# A helical minibinder against the sigma factor SigW

The binder covered a mostly helical surface of the ECF RNA polymerase sigma factor SigW from a Verrucomicrobiota bacterium, where hydrophobic patches lay beside polar side chains and an acidic loop. All structures and binding effects described here were computed, and none was measured at the bench.

Target sequence: MTTKAQEVALDRLLVDRFKQGDESAFNEIVSRYWDRIYSMVNQLLRNSQDAEEVTQDAFIRAHRGLVNFRGEAAFSTWLYQIATNLARNRYWYWWRRKRDHTVSFDQPLNSESDCTLADLIPAEVETPEDATVTREFVNRIADGMEKLGAKHREILILRNVKNLSYEEIAVILNISVGTVKSRIARARENLRELLGEEFQ

Starting binder, 78 residues: SKLLKKFLKKFKKQRKRVKKEMEEKLAEVQDELNSTDDEDDKEKLSKELRRIRREGEVKLDMLSMIISAVEIMLEAQQ

The two are predicted to dock like this:
Amino acid sequence: MTTKAQEVALDRLLVDRFKQGDESAFNEIVSRYWDRIYSMVNQLLRNSQDAEEVTQDAFIRAHRGLVNFRGEAAFSTWLYQIATNLARNRYWYWWRRKRDHTVSFDQPLNSESDCTLADLIPAEVETPEDATVTREFVNRIADGMEKLGAKHREILILRNVKNLSYEEIAVILNISVGTVKSRIARARENLRELLGEEFQ
Amino acid sequence: SKLLKKFLKKFKKQRKRVKKEMEEKLAEVQDELNSTDDEDDKEKLSKELRRIRREGEVKLDMLSMIISAVEIMLEAQQ
């Protein structure tokens, strides 16, 4: 069980060390957060190369901005905010260029891994028919997440995948808590409609 | 529905399994890293740790997305 207080305390120590001129503290920050940031951005963009680039840009900006970080929010929240803003900007470039982001079952989940969406299928012994239904279900969820509006996909990832509080999400997205609540409710409704009645 | 509850149970079990397997692999590679003095081997093992973490984190997040979608569907039926 991870304690949030222990993470906040360690983050504070690393930030203080960095501000005192210890560059190795930033390497520790990168080590702690890289894969969490990458995974979130990859879910937002559904493109592993773009996710790698945005993640790198997020840490470059964090490095430059850390001297001005005042601690009004948790360091992790501030970092997620930077990454989310960069991912949103990258998504705008896609929208203007009309890039295809279709997810296939056989695509690797990231550029450095043999892991595919198929690897998420439970290893439990199943009939061939059950395995087919499970595979179709996973693909439908992936397709539904892709077809969600960007703001709805974003807030579901922050809330349901990264398990961030409504207050943390409000800071990250620069919106009111009330807006967070209503957008989550709408995103859930839209996802439900996209997944359809076939799984009732 | 019966199918949705079946999926929820299966994917929660899979998430727990993936997390455990990732933790076991990380511990194994970390022990090897701690016991080596060669700088080339250290760099290679450190790169392997990063690879394991990334793969595991991505798998766990995708499983969490699947579980959340099932929960959203089940809540609508109440």
């Amino acid at each position: 069980m991870t304690t949030k207080a222990q993470e906040v305390a360690l983050d504070r120590l690393l930030v203080d060390r960095f501000k005192q001129g210890d560059e190795s503290a930033f390497n520790e920050i990168v080590s702690r957060y890289w894969d969490r940031i990458y995974s979130m951005v990859n879910q937002l963009l559904r493109n592993s190369q773009d996710a790698e680039e945005v993640t790198q840009d997020a840490f470059i900006r964090a490095h430059r901005g850390l001297v001005n970080f005042r601690g009004e929010a948790a360091f992790s929240t501030w970092l997620y905010q930077i990454a989310t803003n960069l991912a949103r900007n990258r998504y705008w470039y896609w929208w203007r260029r009309k890039r295809d982001h279709t997810v296939s079952f056989d695509q690797p989940l990231n550029s450095e891994s043999d892991c595919t969406l198929a690897d998420l299928i439970p290893a439990e012994v199943e009939t061939p028919e059950d395995a087919t239904v499970t595979r179709e279900f996973v693909n439908r969820i992936a397709d539904g997440m892709e077809k969600l509006g960007a703001k709805h996909r974003e807030i579901l990832i922050l809330r349901n995948v990264k398990n961030l509080s409504y207050e943390e999400i409000a800071v990250i997205l620069n919106i009111s808590v009330g807006t967070v609540k209503s957008r989550i409710a709408r995103a859930r409704e839209n996802l439900r409609e996209l997944l359809g009645e076939e799984f009732q | 529905s019966k199918l949705l509850k079946k999926f929820l149970k299966k994917f929660k079990k899979q998430r727990k399994r993936v997390k455990k397997e990732m933790e076991e692999k990380l511990a194994e590679v970390q022990d090897e890293l701690n016991s080596t003095d060669d700088e080339d081997d250290k760099e290679k093992l450190s790169k392997e740790l990063r690879r394991i973490r990334r793969e595991g984190e991505v798998k766990l997040d995708m499983l969490s997305m699947i579980i959340s979608a099932v929960e959203i569907m089940l809540e609508a039926q109440q």

The binder's first helix lay against target Pro122, Thr134 and Phe137, while its second ran from target Asp35 past Val161 to Arg192. Each mutant was made from, and compared with, the best design so far, called the incumbent. All replacements were in the binder.

## p.Phe7Leu/p.Gln14His/p.Asp40Lys/p.Ala76Gly

Predicted binding was essentially unchanged, and the starting design remained the incumbent. Leu7 kept phenylalanine's contacts with target Thr134 and Phe137, and His14 still met target Pro122. Binder position 40 stayed off the interface, while Gly76 only grazed target Arg192.

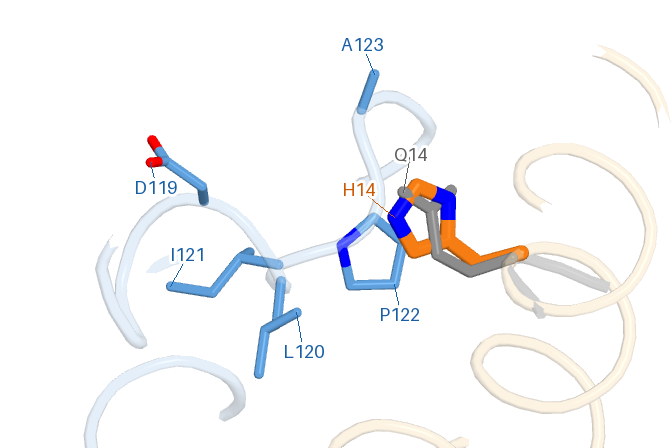
Binder p.Gln14His near target Pro122, with the old side chain gray, the new one orange and target residues blue. The close-ups each come from a single predicted structure, whose polar contacts are dashed; a bond that most other predictions lack is treated as absent in the text.

## p.Phe7Tyr/p.Asp61Met/p.Ile66Leu

The modelled interface deteriorated, and the mutant was dropped. Binder Asp61 had hydrogen-bonded to target Ser39 and formed a salt bridge with target Lys162; methionine offered only packing. Leu66 lost target Val138. These losses probably outweighed the new hydrogen bond from Tyr7 to target Thr134.

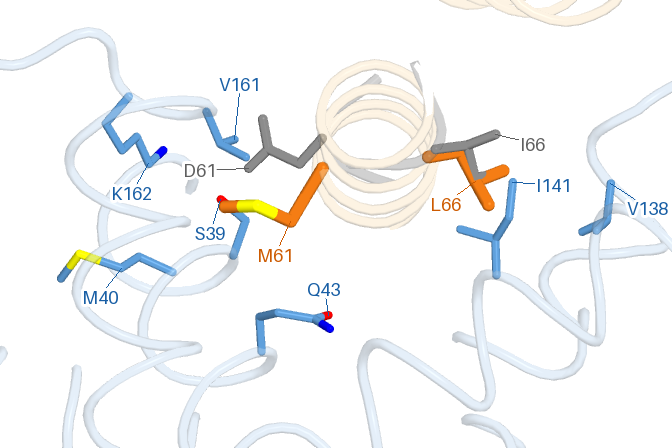
Binder p.Asp61Met/p.Ile66Leu with target Ser39, Val138, Ile141 and Lys162.

## p.Asp61Leu/p.Ile66Met/p.Glu75Leu

Predicted affinity was far lower, so the incumbent stayed. Leu61 gave up aspartate's polar bonds, and Leu75 lost glutamate's salt bridge to target Arg188. Met66 added contact with target Leu120, apparently too little to offset removing carboxylates from beside basic target residues.

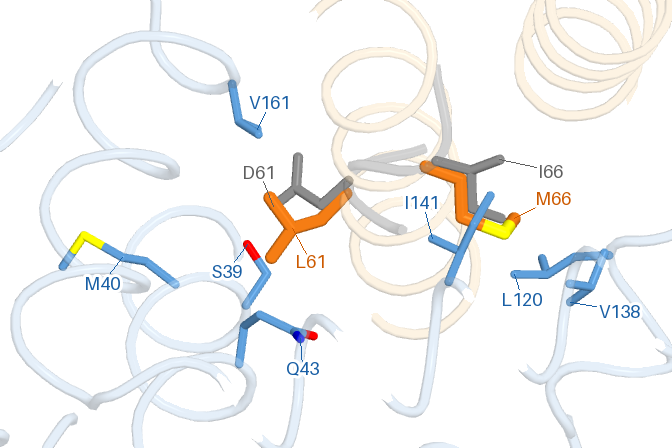
Binder p.Asp61Leu/p.Ile66Met with target Ser39, Leu120, Val138 and Ile141.

## p.Phe7Leu/p.Phe11Arg/p.Glu57Leu

This mutant was expected to be a weaker binder and was discarded. Arg11 exchanged phenylalanine's hydrophobic contacts with target Pro122, Phe137 and Val138 for a salt bridge to target Glu126. Leu57 lost glutamate's bridge to target Lys162. Either could have mattered, whereas Leu7 again kept its partners.

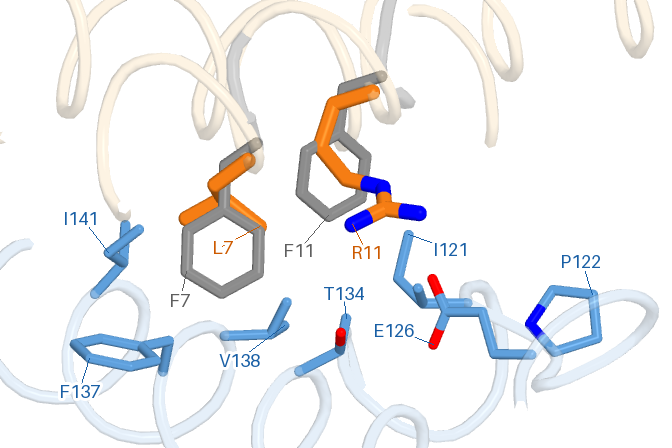
Binder p.Phe7Leu/p.Phe11Arg with target Pro122, Glu126, Phe137 and Val138.

## p.Met62Asn/p.Ser64Thr/p.Ala69Val/p.Glu75Asp

Predicted binding was stronger, and this mutant became the incumbent. Asn62 hydrogen-bonded to target Gln43, which methionine had merely rested against. Val69 extended alanine's contact with target Ile141 to Met145 and Leu191, plausibly filling hydrophobic space. Thr64 stayed on target Val161, and Asp75 lost the bridge to target Arg188. No replacement could be credited alone.

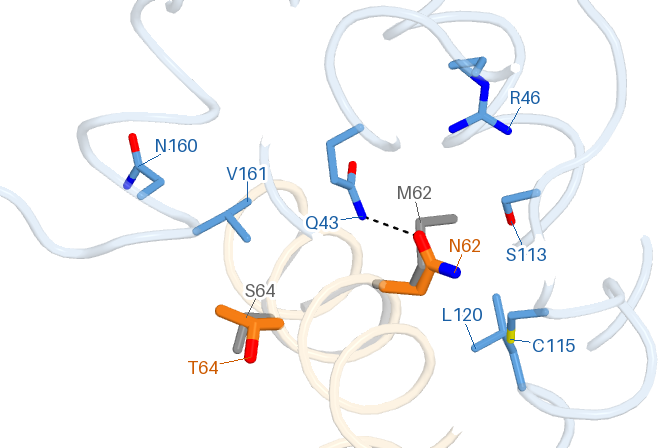
Binder p.Met62Asn/p.Ser64Thr with target Gln43, Leu120 and Val161.

## p.Gln14Trp/p.Leu26Ala/p.Met73Leu

Predicted affinity held level, and the incumbent was retained. Trp14 reached beyond target Pro122 to Ile121 and Thr134, but binder Lys10 and Phe11 lost that proline, perhaps cancelling the gain. Leu73 preserved methionine's contacts, and binder position 26 lay outside the interface.

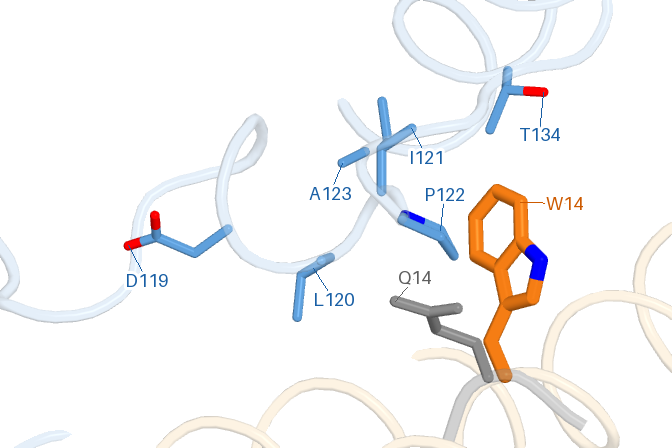
Binder p.Gln14Trp with target Ile121, Pro122 and Thr134.

## p.Leu4Lys/p.Gln14Lys/p.Asp61Asn/p.Leu63Met

The modelled interface deteriorated, so nothing was carried forward. Asn61 kept the hydrogen bond to target Ser39 but lost the bridge to target Lys162, suggesting that charge mattered here. Met63 left target Leu120 and Lys14 only skimmed target Pro122, although Lys4 added hydrogen bonds to the target's C-terminal backbone.

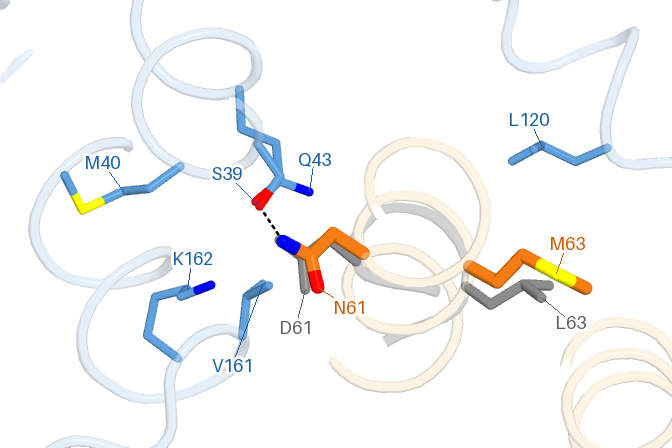
Binder p.Asp61Asn/p.Leu63Met with target Ser39, Leu120 and Lys162.

## p.Leu4Ile/p.Glu57Gln/p.Val69Leu/p.Met73His

Predicted binding was much weaker, and the mutant was set aside. The more polar His73 lost methionine's contacts with target Arg192 and Leu195, Ile4 lost target Phe137, and neutral Gln57 no longer paired with target Lys162. Leu69 kept valine's partners, so the contacts pointed more toward the other replacements.

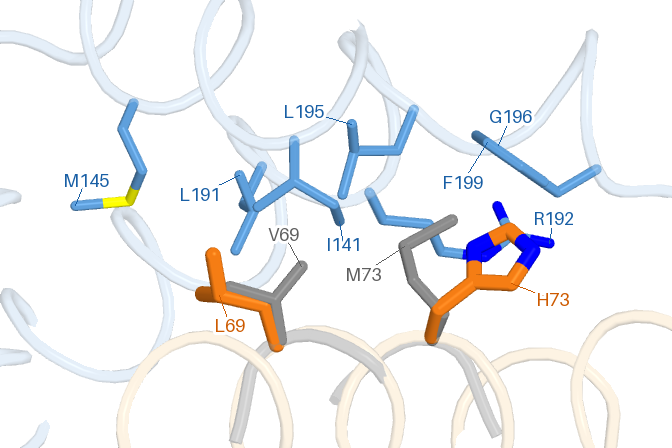
Binder p.Val69Leu/p.Met73His with target Ile141, Met145, Leu195 and Phe199.

## p.Arg17Glu/p.Lys59Leu/p.Thr64Ser/p.Ile66Val

Predicted affinity was lower, leaving the incumbent in place. The shorter Val66 scarcely reached target Val138 and Ile141, and Leu59 lost target Cys115 and Asp119. Glu17 made no lasting contact, possibly repelled by the target's acidic loop. Ser64 still touched target Val161.

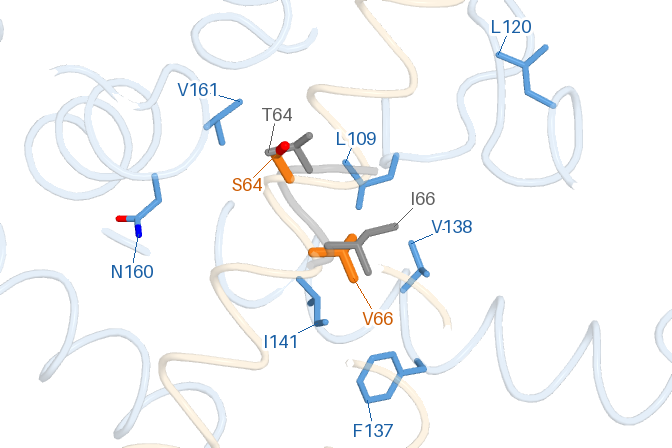
Binder p.Thr64Ser/p.Ile66Val with target Val138, Ile141 and Val161.

## p.Val58Ile/p.Asp61Phe/p.Met65Arg/p.Asp75Leu

The mutant was expected to be a much weaker binder and was not kept. Phe61 packed broadly but lost aspartate's bonds to target Ser39 and Lys162. Arg65 put a charge against hydrophobic target Met145, probably at a cost. Ile58 loosened from target Tyr38, and Leu75 had no steady partner.

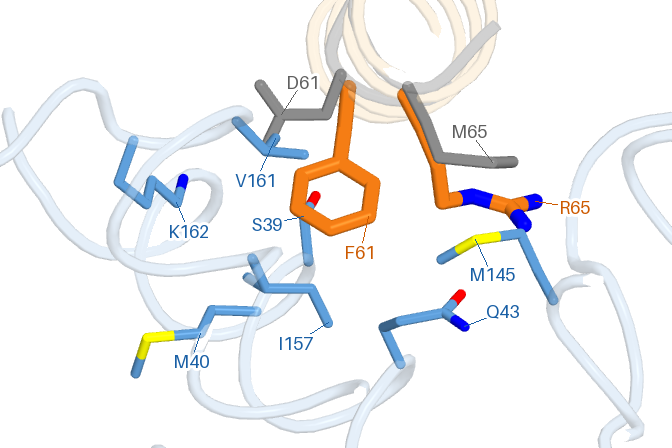
Binder p.Asp61Phe/p.Met65Arg with target Ser39, Met145, Val161 and Lys162.

## p.Ser1Val/p.Phe11Met/p.Lys59Met

The modelled interface was about as good as before, and the incumbent stood. Met11 lost target Phe137 and Val138, but binder Phe7 picked up target Val138 and Ile141, perhaps compensating. Met59 kept lysine's contacts and added target Leu120, while Val1 stayed clear of the target.

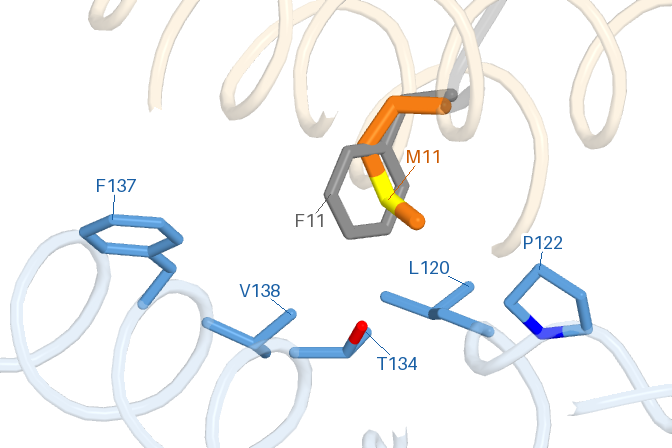
Binder p.Phe11Met with target Pro122, Phe137 and Val138.

## p.Gln14Trp/p.Arg53Lys/p.Arg54Val

Predicted affinity was higher, making this the new incumbent. Where glutamine had met only target Pro122, the broad Trp14 ring also covered Leu120, Ile121 and Thr134. Lys53 settled against target Asp35. Val54 contacted target Asp35 and Tyr38, giving up arginine's hydrogen bond and salt bridges. Since Trp14 had appeared earlier without net benefit, the gain may have depended on its companions.

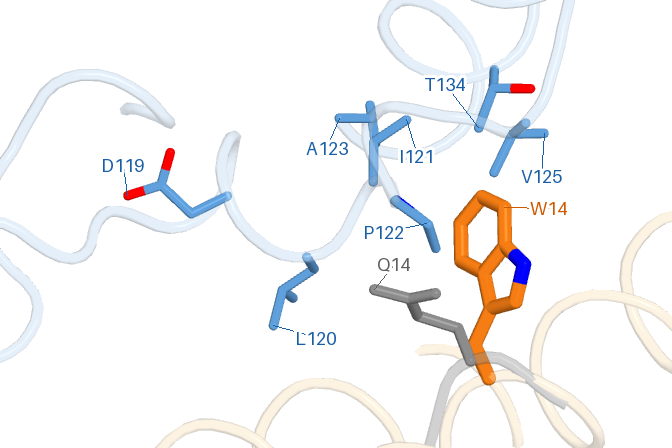
Binder p.Gln14Trp with target Leu120, Ile121, Pro122 and Thr134.

## p.Lys10Asn/p.Arg50Trp/p.Glu57Arg/p.Ala76Tyr

Predicted binding hardly moved, and the incumbent remained. Glu57 had bridged to target Lys162 while sitting near like-charged Asp35; Arg57 bridged to target Asp35 while sitting near Arg36, seemingly an even trade. Asn10 lost lysine's bonds to target Glu126 and Thr134. Trp50 and Tyr76 kept their predecessors' partners.

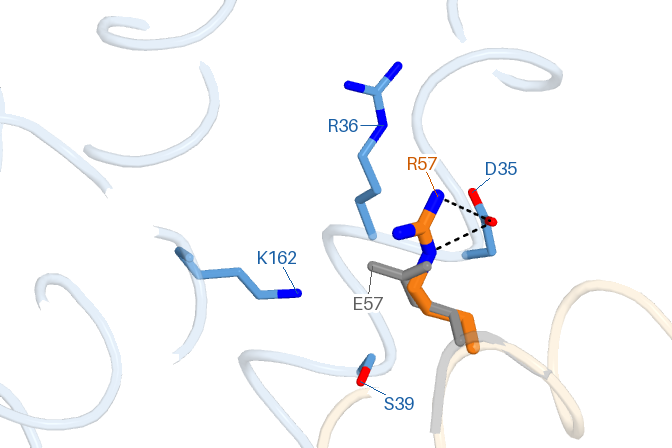
Binder p.Glu57Arg with target Asp35, Arg36, Ser39 and Lys162.

## p.Trp14Ser/p.Leu63Trp/p.Ile72Tyr/p.Met73Leu

Predicted binding was weaker, and these replacements were discarded. The small Ser14 retained only target Pro122, a likely cost. Trp63 met target Ile121 in place of Leu120, and Tyr72 lost a backbone hydrogen bond to target Arg192. Leu73, tolerated earlier, now held only target Leu195.

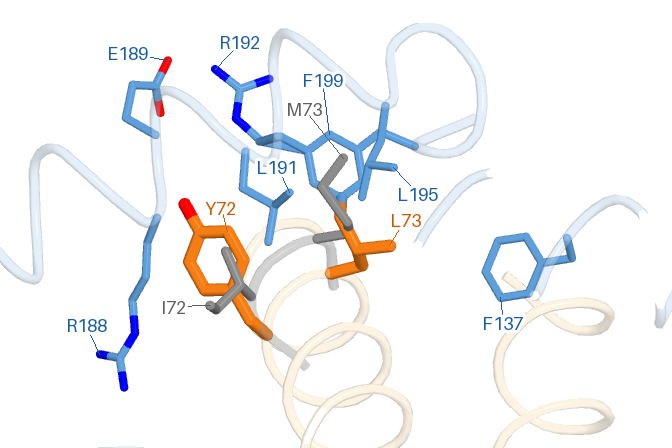
Binder p.Ile72Tyr/p.Met73Leu with target Arg188, Arg192, Leu195 and Phe199.

## p.Phe7Tyr/p.Lys10Leu/p.Glu55Gly/p.Ser68Gly

Predicted affinity was similar, so the incumbent stayed. Tyr7 gained a hydrogen bond to target Thr134, while Leu10 traded lysine's polar bonds for contact with target Pro122. Gly68 lost serine's hydrogen bond to the backbone of target Asn160, apparently affordably. Binder position 55 remained marginal.

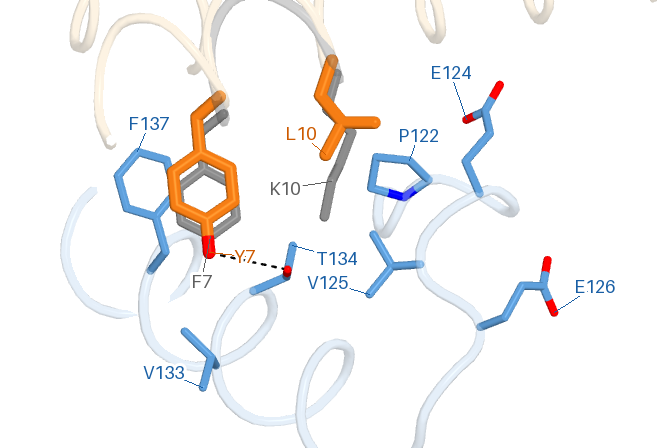
Binder p.Phe7Tyr/p.Lys10Leu with target Pro122, Glu126, Thr134 and Phe137.

## p.Arg17Lys/p.Asn34Asp/p.Asn62Gln/p.Ala76Gly

The mutant was expected to bind about equally well and was not adopted. Lys17 preserved the salt bridge to target Glu124. Gln62 exchanged hydrogen bonds with target Gln43 and Arg46 for packing against Leu117 and Leu120, suggesting those bonds were replaceable. Binder Asp34 and Gly76 had little or no target contact.

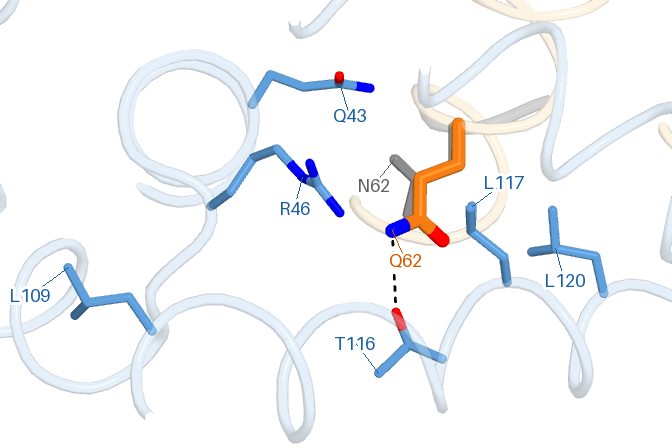
Binder p.Asn62Gln with target Gln43, Arg46, Leu117 and Leu120.

## p.Lys10Arg/p.Arg50Lys/p.Ala76Leu

The modelled interface neither improved nor deteriorated appreciably, and the incumbent held. Arg10 kept the hydrogen bond to target Thr134 but not the bridge to Glu126. Lys50 left target Trp34 and Leu76 left target Arg192, suggesting that these edge contacts contributed little.

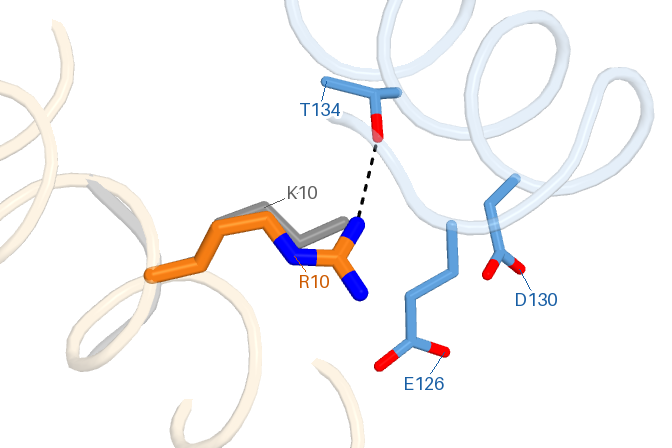
Binder p.Lys10Arg with target Glu126, Asp130 and Thr134.

## p.Leu4Val/p.Asn62Gln/p.Met65Asn/p.Ile72Gln

Predicted affinity was lower, and the mutant was dropped. Val4 lost target Phe137, Asn65 lost target Met145, and Gln72 lost target Arg192 while hydrogen-bonding to Asn160. Gln62, tolerated before, bonded to the backbone of target Cys115. Reduced nonpolar packing seemed the likeliest explanation.

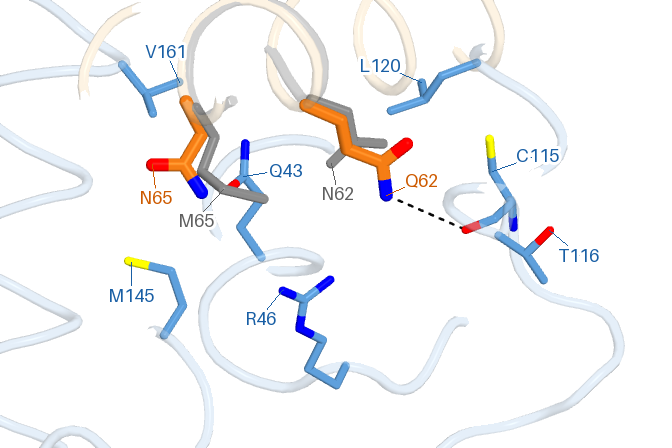
Binder p.Asn62Gln/p.Met65Asn with target Gln43, Cys115, Met145 and Val161.

## The resulting design

The best design combined p.Met62Asn/p.Ser64Thr/p.Ala69Val/p.Glu75Asp with p.Gln14Trp/p.Arg53Lys/p.Arg54Val. Its predicted binding was far stronger than the starting design's, with a confidently modelled interface.

Final binder: SKLLKKFLKKFKKWRKRVKKEMEEKLAEVQDELNSTDDEDDKEKLSKELRRIKVEGEVKLDNLTMIISVVEIMLDAQQ

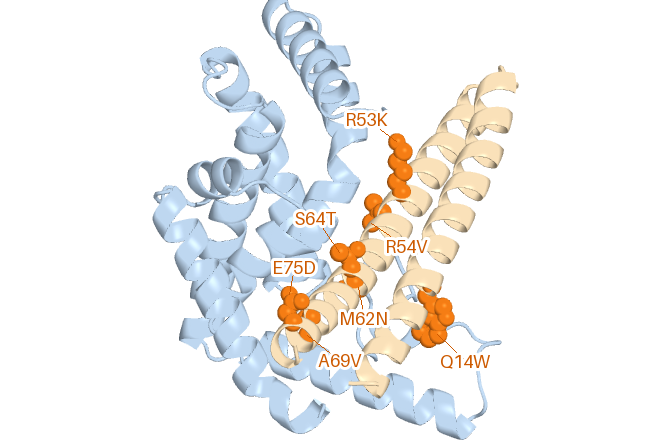
The final complex, with the target pale blue, the binder pale orange and side chains that differ from the start as orange spheres.

## What the predictions favored

Because replacements came in groups, these preferences were inferences. The predictions favored aspartate at binder position 61, facing target Ser39 and Lys162; every mutant that replaced it fared worse. They also favored nonpolar side chains along the second helix: Met65 and Val69 against target Met145, Ile66 against target Val138, Leu63 against target Leu120, and Ile72 and Met73 toward target Arg192 and Leu195.

On the binder's first helix, the predictions favored hydrophobic residues at positions 4, 7 and 11 around target Phe137, tryptophan at 14 over target Pro122, and a basic residue at 17 beside target Glu124. Binder positions 10, 50 and 76 tolerated variety, and 57 accepted either charge.

The changes to avoid, by these predictions, were neutralizing binder position 61, making 57 uncharged, shrinking the side chains at 4, 14 or 66, and putting charged or strongly polar groups at 11, 65, 72 or 73.